# Fitting a Nanobody to a Loop-Rich Dioxygenase Surface

A site that mixes exposed hydrophobic side chains with polar ones poses a chemical problem: a binder must cover the first kind without burying the second away from hydrogen-bond partners. The extradiol 4,5-DOPA dioxygenase from Bacteroidota presents such a site, built mostly from loops, and the binder here is a nanobody. Every structure and outcome below is computed, and none rests on a binding measurement.

Target sequence: MLIIGSGNLVHNLRMVAWNQLDTPGYAYDWAEEARTKMNDWILTGNHQPLVDYQKQGRAMQLAIPTPDHFLPLLYVLGLQNKQDQVELFNDQPLAGSLTMTSVMIRPS

Starting nanobody: QVQLQESGGGLVQAGGSLRLSCTASGRTDGIFLMGWFRQAPGKDREFVAAIEWSDGETDNAGSVKGRFTISRDNAKNTVYLQMNSLKPEDTAVYYCAALQAGLTPNEGPKVYWGQGTQVTVSS

Co-folded model of the target and the binder:
């Protein structure tokens, strides 16, 4: 079964760098730190730090100021079987503090 | 390709009101945020307001907070900017922007801009 989850993994509307909207891939250092950490946890199946995101440091707290845009990812990952293939796409930062990283889960 | 069409600009007296509209057409799937920007003569383009498509969360620039309200109609792929208590300083070309997530692994996020609509506030 193919499962696609679209999530706002790094989503901080209050800190958006609106003057960088035309700069492809522009990201704050903390947004890039959070993005790379979450990508690694997703790709390696290490989901507990995602559940405990508030305990993972300042970058993660800034990336997920409230859980509303983040929780759909956890639901999708909860449907994953251990043999499933996980692929990320749409994984380019936008305007400093936004990512629209999408997760595709496929049976192997 | 997303095309953005602004409308509603014009001439208005200080203290007046104006409502701008921006309609997205073409391949609009994946638009997750739309917003308004403005550029006055001799100045850099500046952010005015944005609205998130899924939940309606908004952000407004401090200079227009309390006077301008962004809203949306998802069924029409349209955002609105209600501008109240207009000042001569609000005179600018107003641009609509849309941010679109890629829908497939070969696509990344994109930014689209409209052509702009002139707003002129006379004293």
């Amino acid at each position: 079964m193919l499962i696609i989850g679209s999530g706002n993994l790094v989503h901080n509307l209050r800190m958006v760098a609106w003057n960088q909207l035309d700069t492809p891939g522009y990201a704050y250092d903390w947004a890039e730190e959070a993005r790379t950490k979450m990508n690694d946890w997703i790709l390696t199946g290490n989901h507990q730090p995602l559940v405990d995101y508030q305990k993972q440091g300042r970058a993660m707290q800034l990336a997920i100021p409230t859980p509303d845009h983040f929780l759909p990812l956890l639901y999708v990952l909860g449907l994953q079987n251990k043999q499933d293939q996980v692929e990320l796409f749409n994984d380019q930062p936008l305007a400093g503090s936004l990512t629209m990283t999408s997760v595709m889960i496929r049976p192997s | 390709q997303v095309q953005l069409q602004e409308s509603g600009g014009g001439l208005v007296q200080a203290g007046g009101s104006l409502r701008l509209s921006c309609t997205a057409s073409g391949r609009t799937d994946g638009i997750f945020l739309m917003g308004w920007f403005r550029q006055a003569p001799g100045k850099d383009r500046e952010f005015v307001a944005a609205i998130e498509w899924s939940d309606g969360e908004t952000d407004n620039a401090g200079s227009v907070k309390g006077r301008f309200t962004i809203s949306r109609d998802n069924a029409k792929n349209t955002v609105y900017l209600q501008m109240n208590s207009l000042k001569p300083e609000d005179t600018a070309v107003y641009y609509c922007a849309a941010l679109q997530a890629g829908l497939t692994p070969n696509e990344g996020p994109k930014v689209y801009w409209g052509q702009g609509t002139q707003v002129t506030v006379s004293s």

Numbering runs sequentially along each chain and follows no antibody scheme. Initially, the binder's Leu33, Phe37, Phe47 and Ala50 surround target Trp18, while its Arg45 forms a salt bridge with target Asp22. Among the binder's loops, CDR2 reaches target His11, Leu13 and His69, and CDR3 lies across target Phe89, Asn90, Gln92, Leu94 and Met100. Each variant is built from, and compared with, the best design so far, called the incumbent.

## CDR3 beside target Leu94

The first variant combines L99N and E107H, and predicted affinity falls. Binder Leu99 lies against target Leu21 and Leu94, whereas asparagine keeps only Leu94. Position 107 grazes target Asn90 with either side chain. The likelier cost is a polar amide in a hydrophobic patch, although the substitutions are not tested separately.

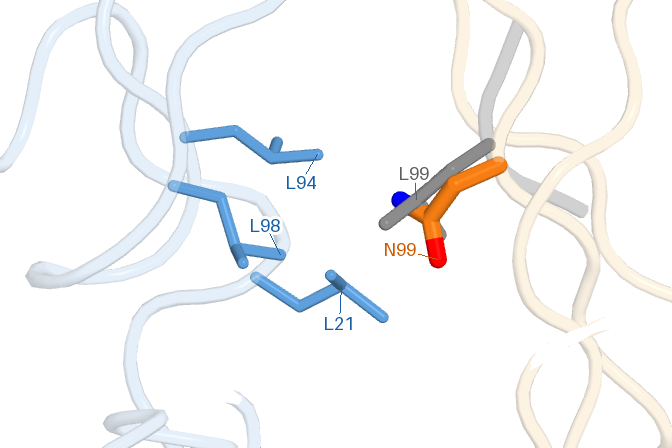
L99N near target Leu21, Leu94 and Leu98, with the old side chain gray, the new one orange and target residues blue. These views use one predicted model apiece and draw its polar contacts as dashes; only those that persist from model to model count as bonds in the text.

With P109N and K110G, predicted affinity rises. Binder Pro109 rests on target Gln92 and Leu94; asparagine instead forms a hydrogen bond to the Gln92 backbone. Position 110 has no lasting target contact before or after. The new bond or greater loop freedom may help, and both substitutions pass into the new incumbent.

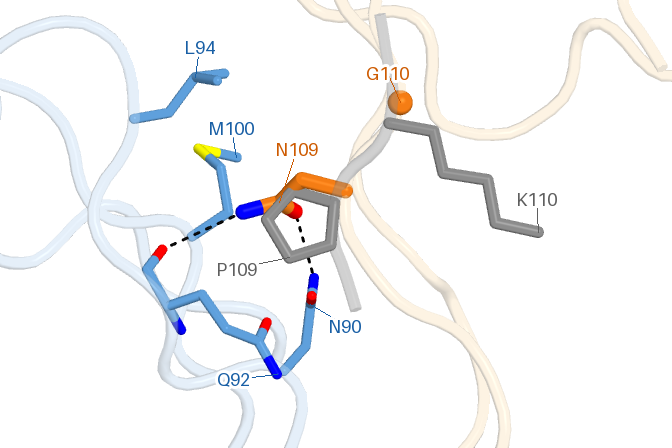
P109N and K110G with target Asn90, Gln92, Leu94 and Met100.

## The loops facing target Trp18, His69 and Met100

The pair L33S and S54D is strongly disfavored by the calculation. In the incumbent, Leu33 leans on target Trp18 and Ser54 just reaches target His69. The variant cannot be placed reliably, so it offers no contacts to interpret. Loss of hydrophobic cover for the tryptophan is a plausible cause.

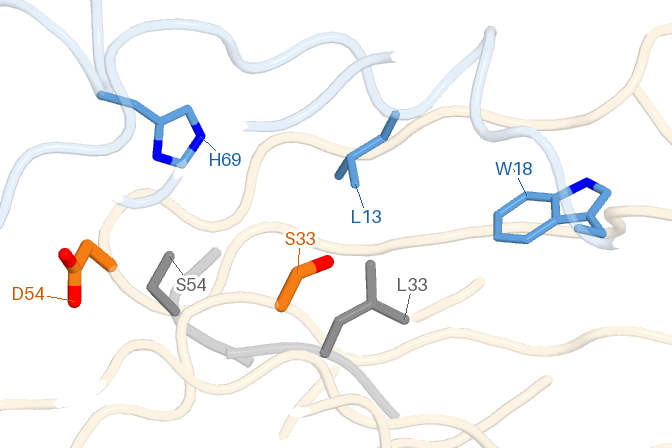
L33S and S54D with target Leu13, Trp18 and His69.

Combining S54D with N109Y gives what is expected to be a stronger binder. Asp54 settles against target His69, and Tyr109 trades the backbone hydrogen bond for packing across target Asn90, Gln92 and Met100. A broad ring plausibly suits these flat amides and the flexible methionine.

Elsewhere, binder Phe32 leaves target Leu94 and gains Asn8, His11 and Leu13, while binder Glu52 loses its hydrogen bonds to target His11 and His69. Neither substitution can take sole credit, but the tolerance of Asp54 points to L33S as the earlier liability. The incumbent now carries Asp54, Tyr109 and Gly110.

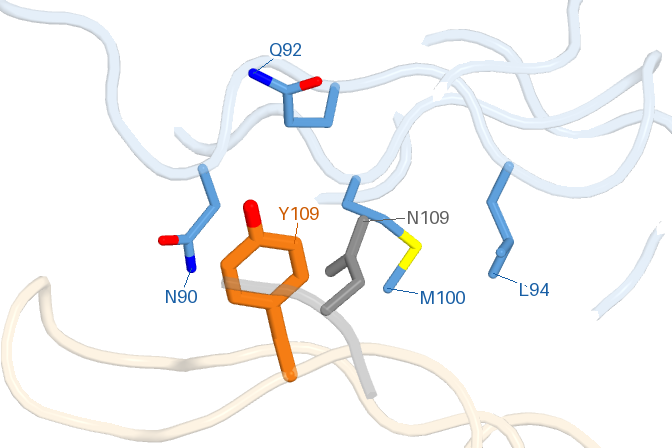
N109Y with target Asn90, Gln92, Leu94 and Met100.

F32Y together with A101L lowers predicted affinity. Tyr32 keeps most of the phenylalanine's partners but loses target Leu13. Leu101 presses on target Gly7, Asn8 and Met100, where alanine makes little contact, while binder Asp55 approaches the like-charged target Asp68. The added packing apparently fails to offset these disturbances.

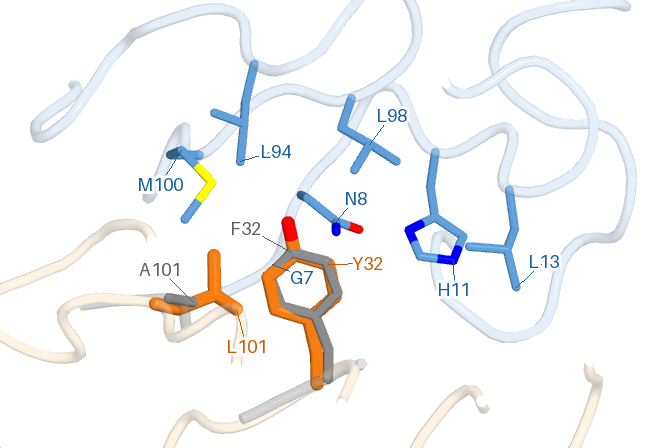
F32Y and A101L with target Gly7, Asn8, His11, Leu13 and Met100.

## The CDR3 backbone and the CDR2 edge

A variant bearing A101S and G102F is expected to be a weaker binder. Position 101 stays marginal to the interface. The backbone hydrogen bond of binder residue 102 moves from target Ser102 to target Asn90, and binder Phe32 loses target His11, Leu13 and Leu98. Glycine, having no side chain, may permit a loop placement that phenylalanine obstructs.

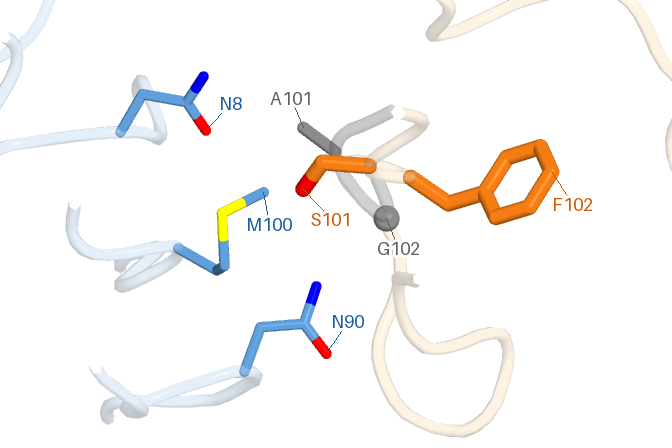
G102F and A101S with target Asn8, Asn90 and Met100.

The calculation disfavors D54G paired with G102T. Gly54 gives up the contact with target His69, and Thr102 shows the same backbone switch to target Asn90. Since very different side chains accompany that switch, losing glycine may matter more than what replaces it.

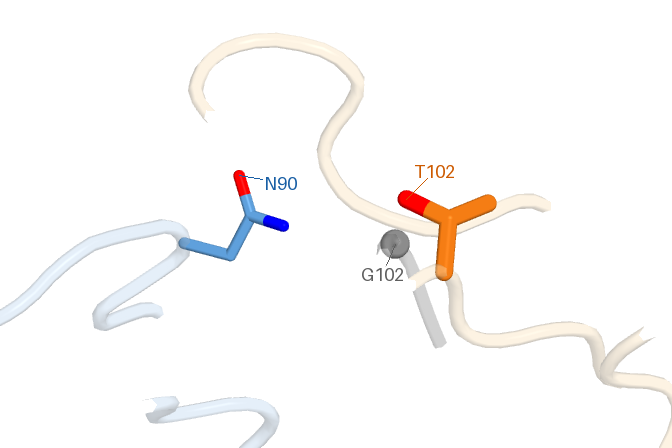
G102T beside target Asn90.

When E52R joins Y109N, predicted affinity falls sharply. Arg52 exchanges glutamate's packing on target Leu13 for hydrogen bonds to target His69 and the His11 backbone. Asn109 only skims the patch that tyrosine covers, and binder Phe32 loses target Asn8, His11 and Leu13. The new hydrogen bonds seem poor compensation for lost aromatic packing.

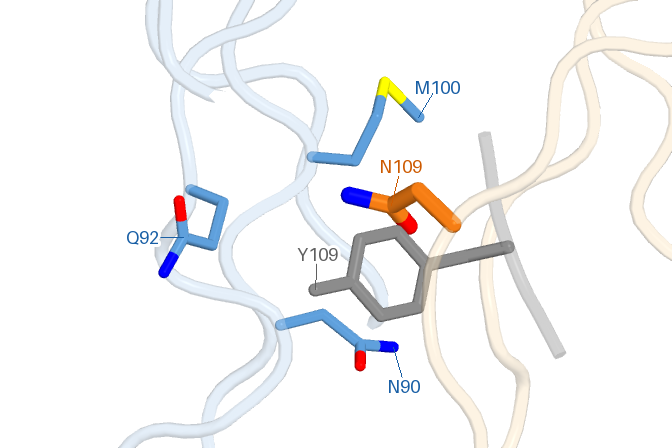
Y109N with target Asn90, Gln92 and Met100.

## The aromatic contacts of CDR1 and CDR3

F32Y with D54G is expected to bind much more weakly. Binder Phe32 nestles among target Asn8, His11, Leu13, Leu98 and Met100, but tyrosine retains only Met100. Gly54 again releases target His69. Tyrosine differs by just a hydroxyl, which may lack room in the position the phenylalanine ring occupies.

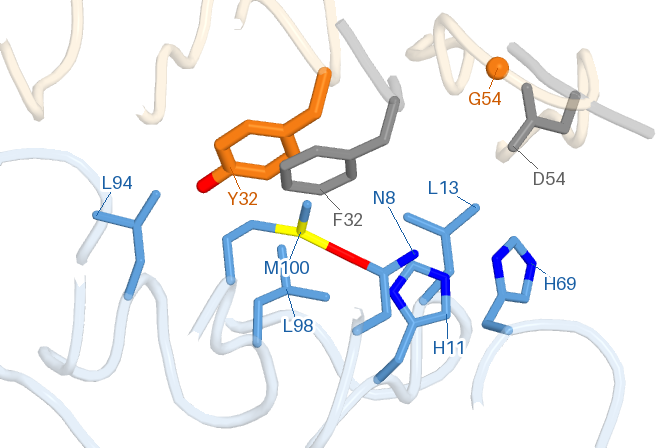
F32Y and D54G with target Asn8, His11, Leu13, His69, Leu98 and Met100.

Substitutions A101G and Y109R bring a large drop in predicted affinity. Gly101, like alanine, merely brushes target Asn8 and Met100. Arg109 loses target Gln92 and scarcely reaches Asn90 and Met100. This is the clearer structural change, suggesting that a flexible, charged chain cannot stand in for the ring.

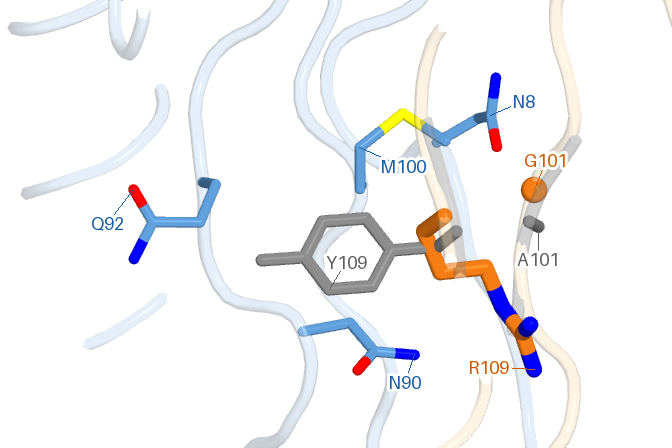
Y109R and A101G with target Asn8, Asn90, Gln92 and Met100.

The variant with L33F and P105G is heavily disfavored by the calculation. Phe33 keeps target Leu13 and Trp18 and adds Leu98 and Met100, but the nanobody shifts and its Phe32 loses target Asn8, His11 and Leu13. Gly105 forfeits proline's packing against target Phe89 and Met104. Crowding in CDR1 and a looser CDR3 could both contribute.

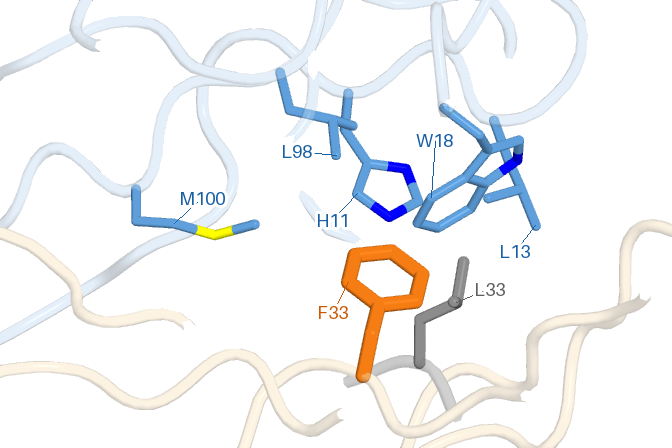
L33F with target His11, Leu13, Trp18, Leu98 and Met100.

For G102V plus Y109F, predicted affinity falls steeply. Val102 redirects its backbone hydrogen bond from target Ser102 to Asn90. Phe109 still covers target Gln92 and Met100 but exchanges Asn90 for Leu94. The tyrosine hydroxyl may be useful beside an amide, although losing glycine could also account for the result.

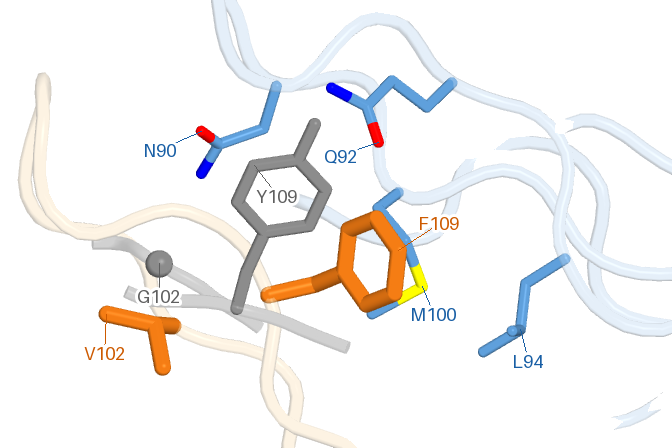
Y109F and G102V with target Asn90, Gln92, Leu94 and Met100.

## Around the target's N-terminal segment

Introducing L33P and D54Q yields what is expected to be a far weaker binder. No trustworthy arrangement of the complex emerges, leaving the fate of the contacts with target Leu13, Trp18 and His69 unknown. Proline restricts the backbone and lacks leucine's reach, so it may disrupt CDR1.

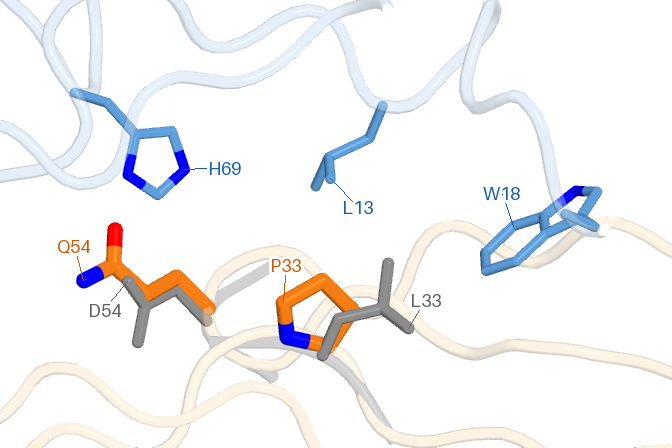
L33P and D54Q laid onto the incumbent's pose, with target Leu13, Trp18 and His69.

Pairing F32Y with E52F greatly reduces predicted affinity. Tyr32 gains a hydrogen bond to target His11 but loses Leu13 and Leu98. Phe52 keeps target Leu13 and adds Trp18, while binder Leu33 loses target Leu13. The larger side chains may displace useful packing as they make their own.

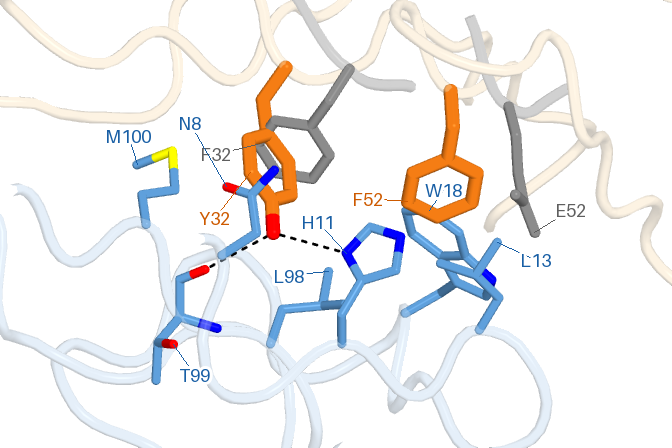
F32Y and E52F with target Asn8, His11, Leu13, Trp18, Leu98 and Met100.

F32Y alongside G102L is strongly disfavored by the calculation. Tyr32 holds only target Asn8 and Met100, and the Leu102 backbone bonds to target Asn90 in place of Ser102. Binder Glu52 regains hydrogen bonds to target His11 and His69, apparently without making up the loss.

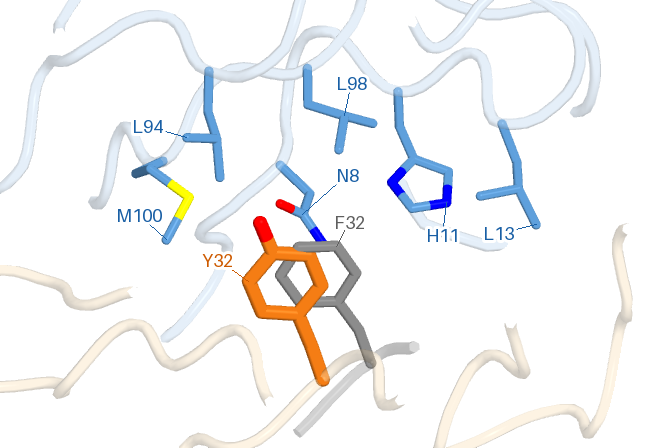
F32Y with target Asn8, His11, Leu13, Leu98 and Met100.

With D54G and L103Y, predicted affinity is essentially unchanged, and the incumbent stays. Gly54 loses target His69. Tyr103, like leucine, lightly touches target Ile4 and Phe89, and it also grazes Gly5 and Gly7. Unless tyrosine compensates, Asp54 seems to contribute little. Binder Gly102 also gains a backbone bond to target Asn90 here, so that bond alone is unlikely to explain the earlier losses.

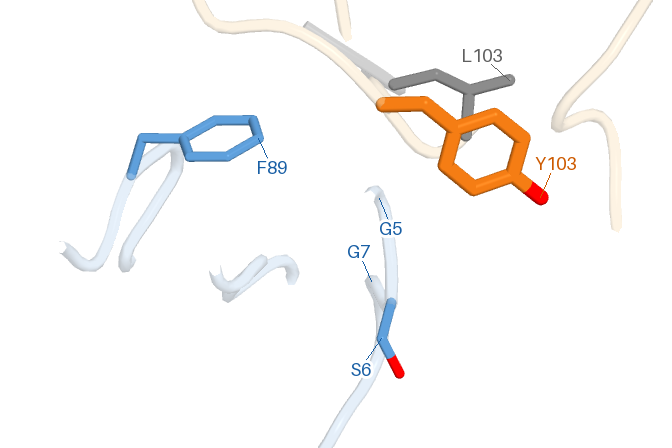
L103Y with target Gly5, Ser6, Gly7 and Phe89.

A variant carrying F32Y and A50V is expected to be a much weaker binder. Tyr32 retains only target Met100. Val50 contacts target Trp18 as alanine does, but binder Leu33 loses that tryptophan, perhaps through crowding. Every Tyr32 variant loses the ring's contact with target Leu13, which implicates the hydroxyl without isolating it.

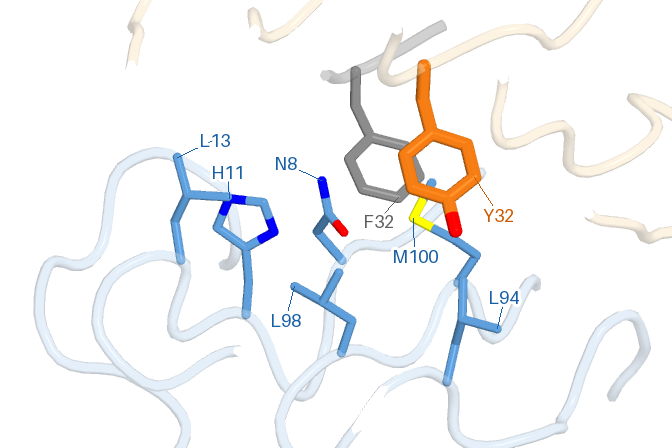
F32Y among target Asn8, His11, Leu13, Leu94, Leu98 and Met100.

## Either side of target Met100

On making F32A and D59T, predicted affinity drops markedly. Ala32 abandons the ring's packing and keeps only a faint contact with target Met100. Thr59 loses an already tenuous contact with target Trp18. The space left by the ring is the more probable cause.

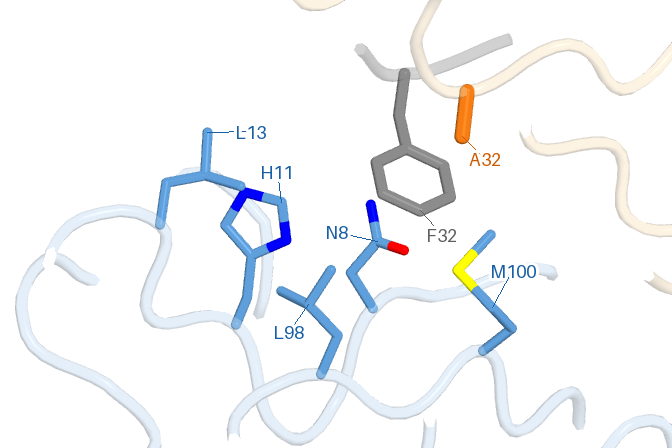
F32A with target Asn8, His11, Leu13, Leu98 and Met100.

The combination of D54T and Y109E is disfavored by the calculation. Thr54 hardly reaches target His69, and Glu109 keeps target Asn90 and Met100 but loses Gln92. Binder Phe32 also loses target Leu13, and binder Asp55 nears target Asp68. Reduced packing and charge repulsion may share the cost.

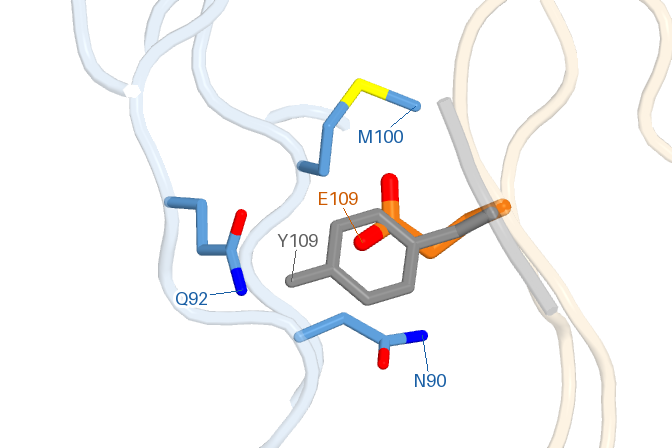
Y109E with target Asn90, Gln92 and Met100.

## The whole interface

The best design overall is the incumbent established by S54D and N109Y. It differs from the start by S54D, P109Y and K110G, has a confidently modelled interface, and is expected to be a much stronger binder than the starting nanobody.

Final nanobody: QVQLQESGGGLVQAGGSLRLSCTASGRTDGIFLMGWFRQAPGKDREFVAAIEWDDGETDNAGSVKGRFTISRDNAKNTVYLQMNSLKPEDTAVYYCAALQAGLTPNEGYGVYWGQGTQVTVSS

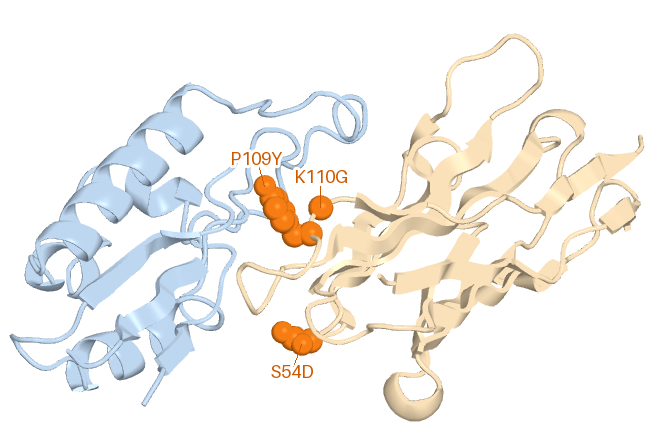
The final complex, with the target pale blue, the binder pale orange and the side chains that differ from the start as orange spheres.

The predictions favor a binder that packs closely over both the hydrophobic and the polar parts of this site. Its Phe32 sits among target Asn8, His11, Leu13, Leu98 and Met100, its Leu33 spans target Leu13 and Trp18, and its Tyr109 covers target Asn90, Gln92 and Met100. In CDR3 they also favor hydrophobic Leu99, compact Gly102 and rigid Pro105. Asp54 and Gly110 are retained, though their separate value is uncertain. The framework's aromatic cover of target Trp18 and Leu21 and its salt bridge to target Asp22 persist, untested by substitution.

Because substitutions come in pairs, these preferences are inferences. The predictions argue against enlarging or removing the ring at binder position 32, replacing Leu33, adding a side chain at 102, or exchanging Tyr109 for a charged or small polar residue. They also disfavor gaining hydrogen bonds to the target's histidines at the expense of this packing.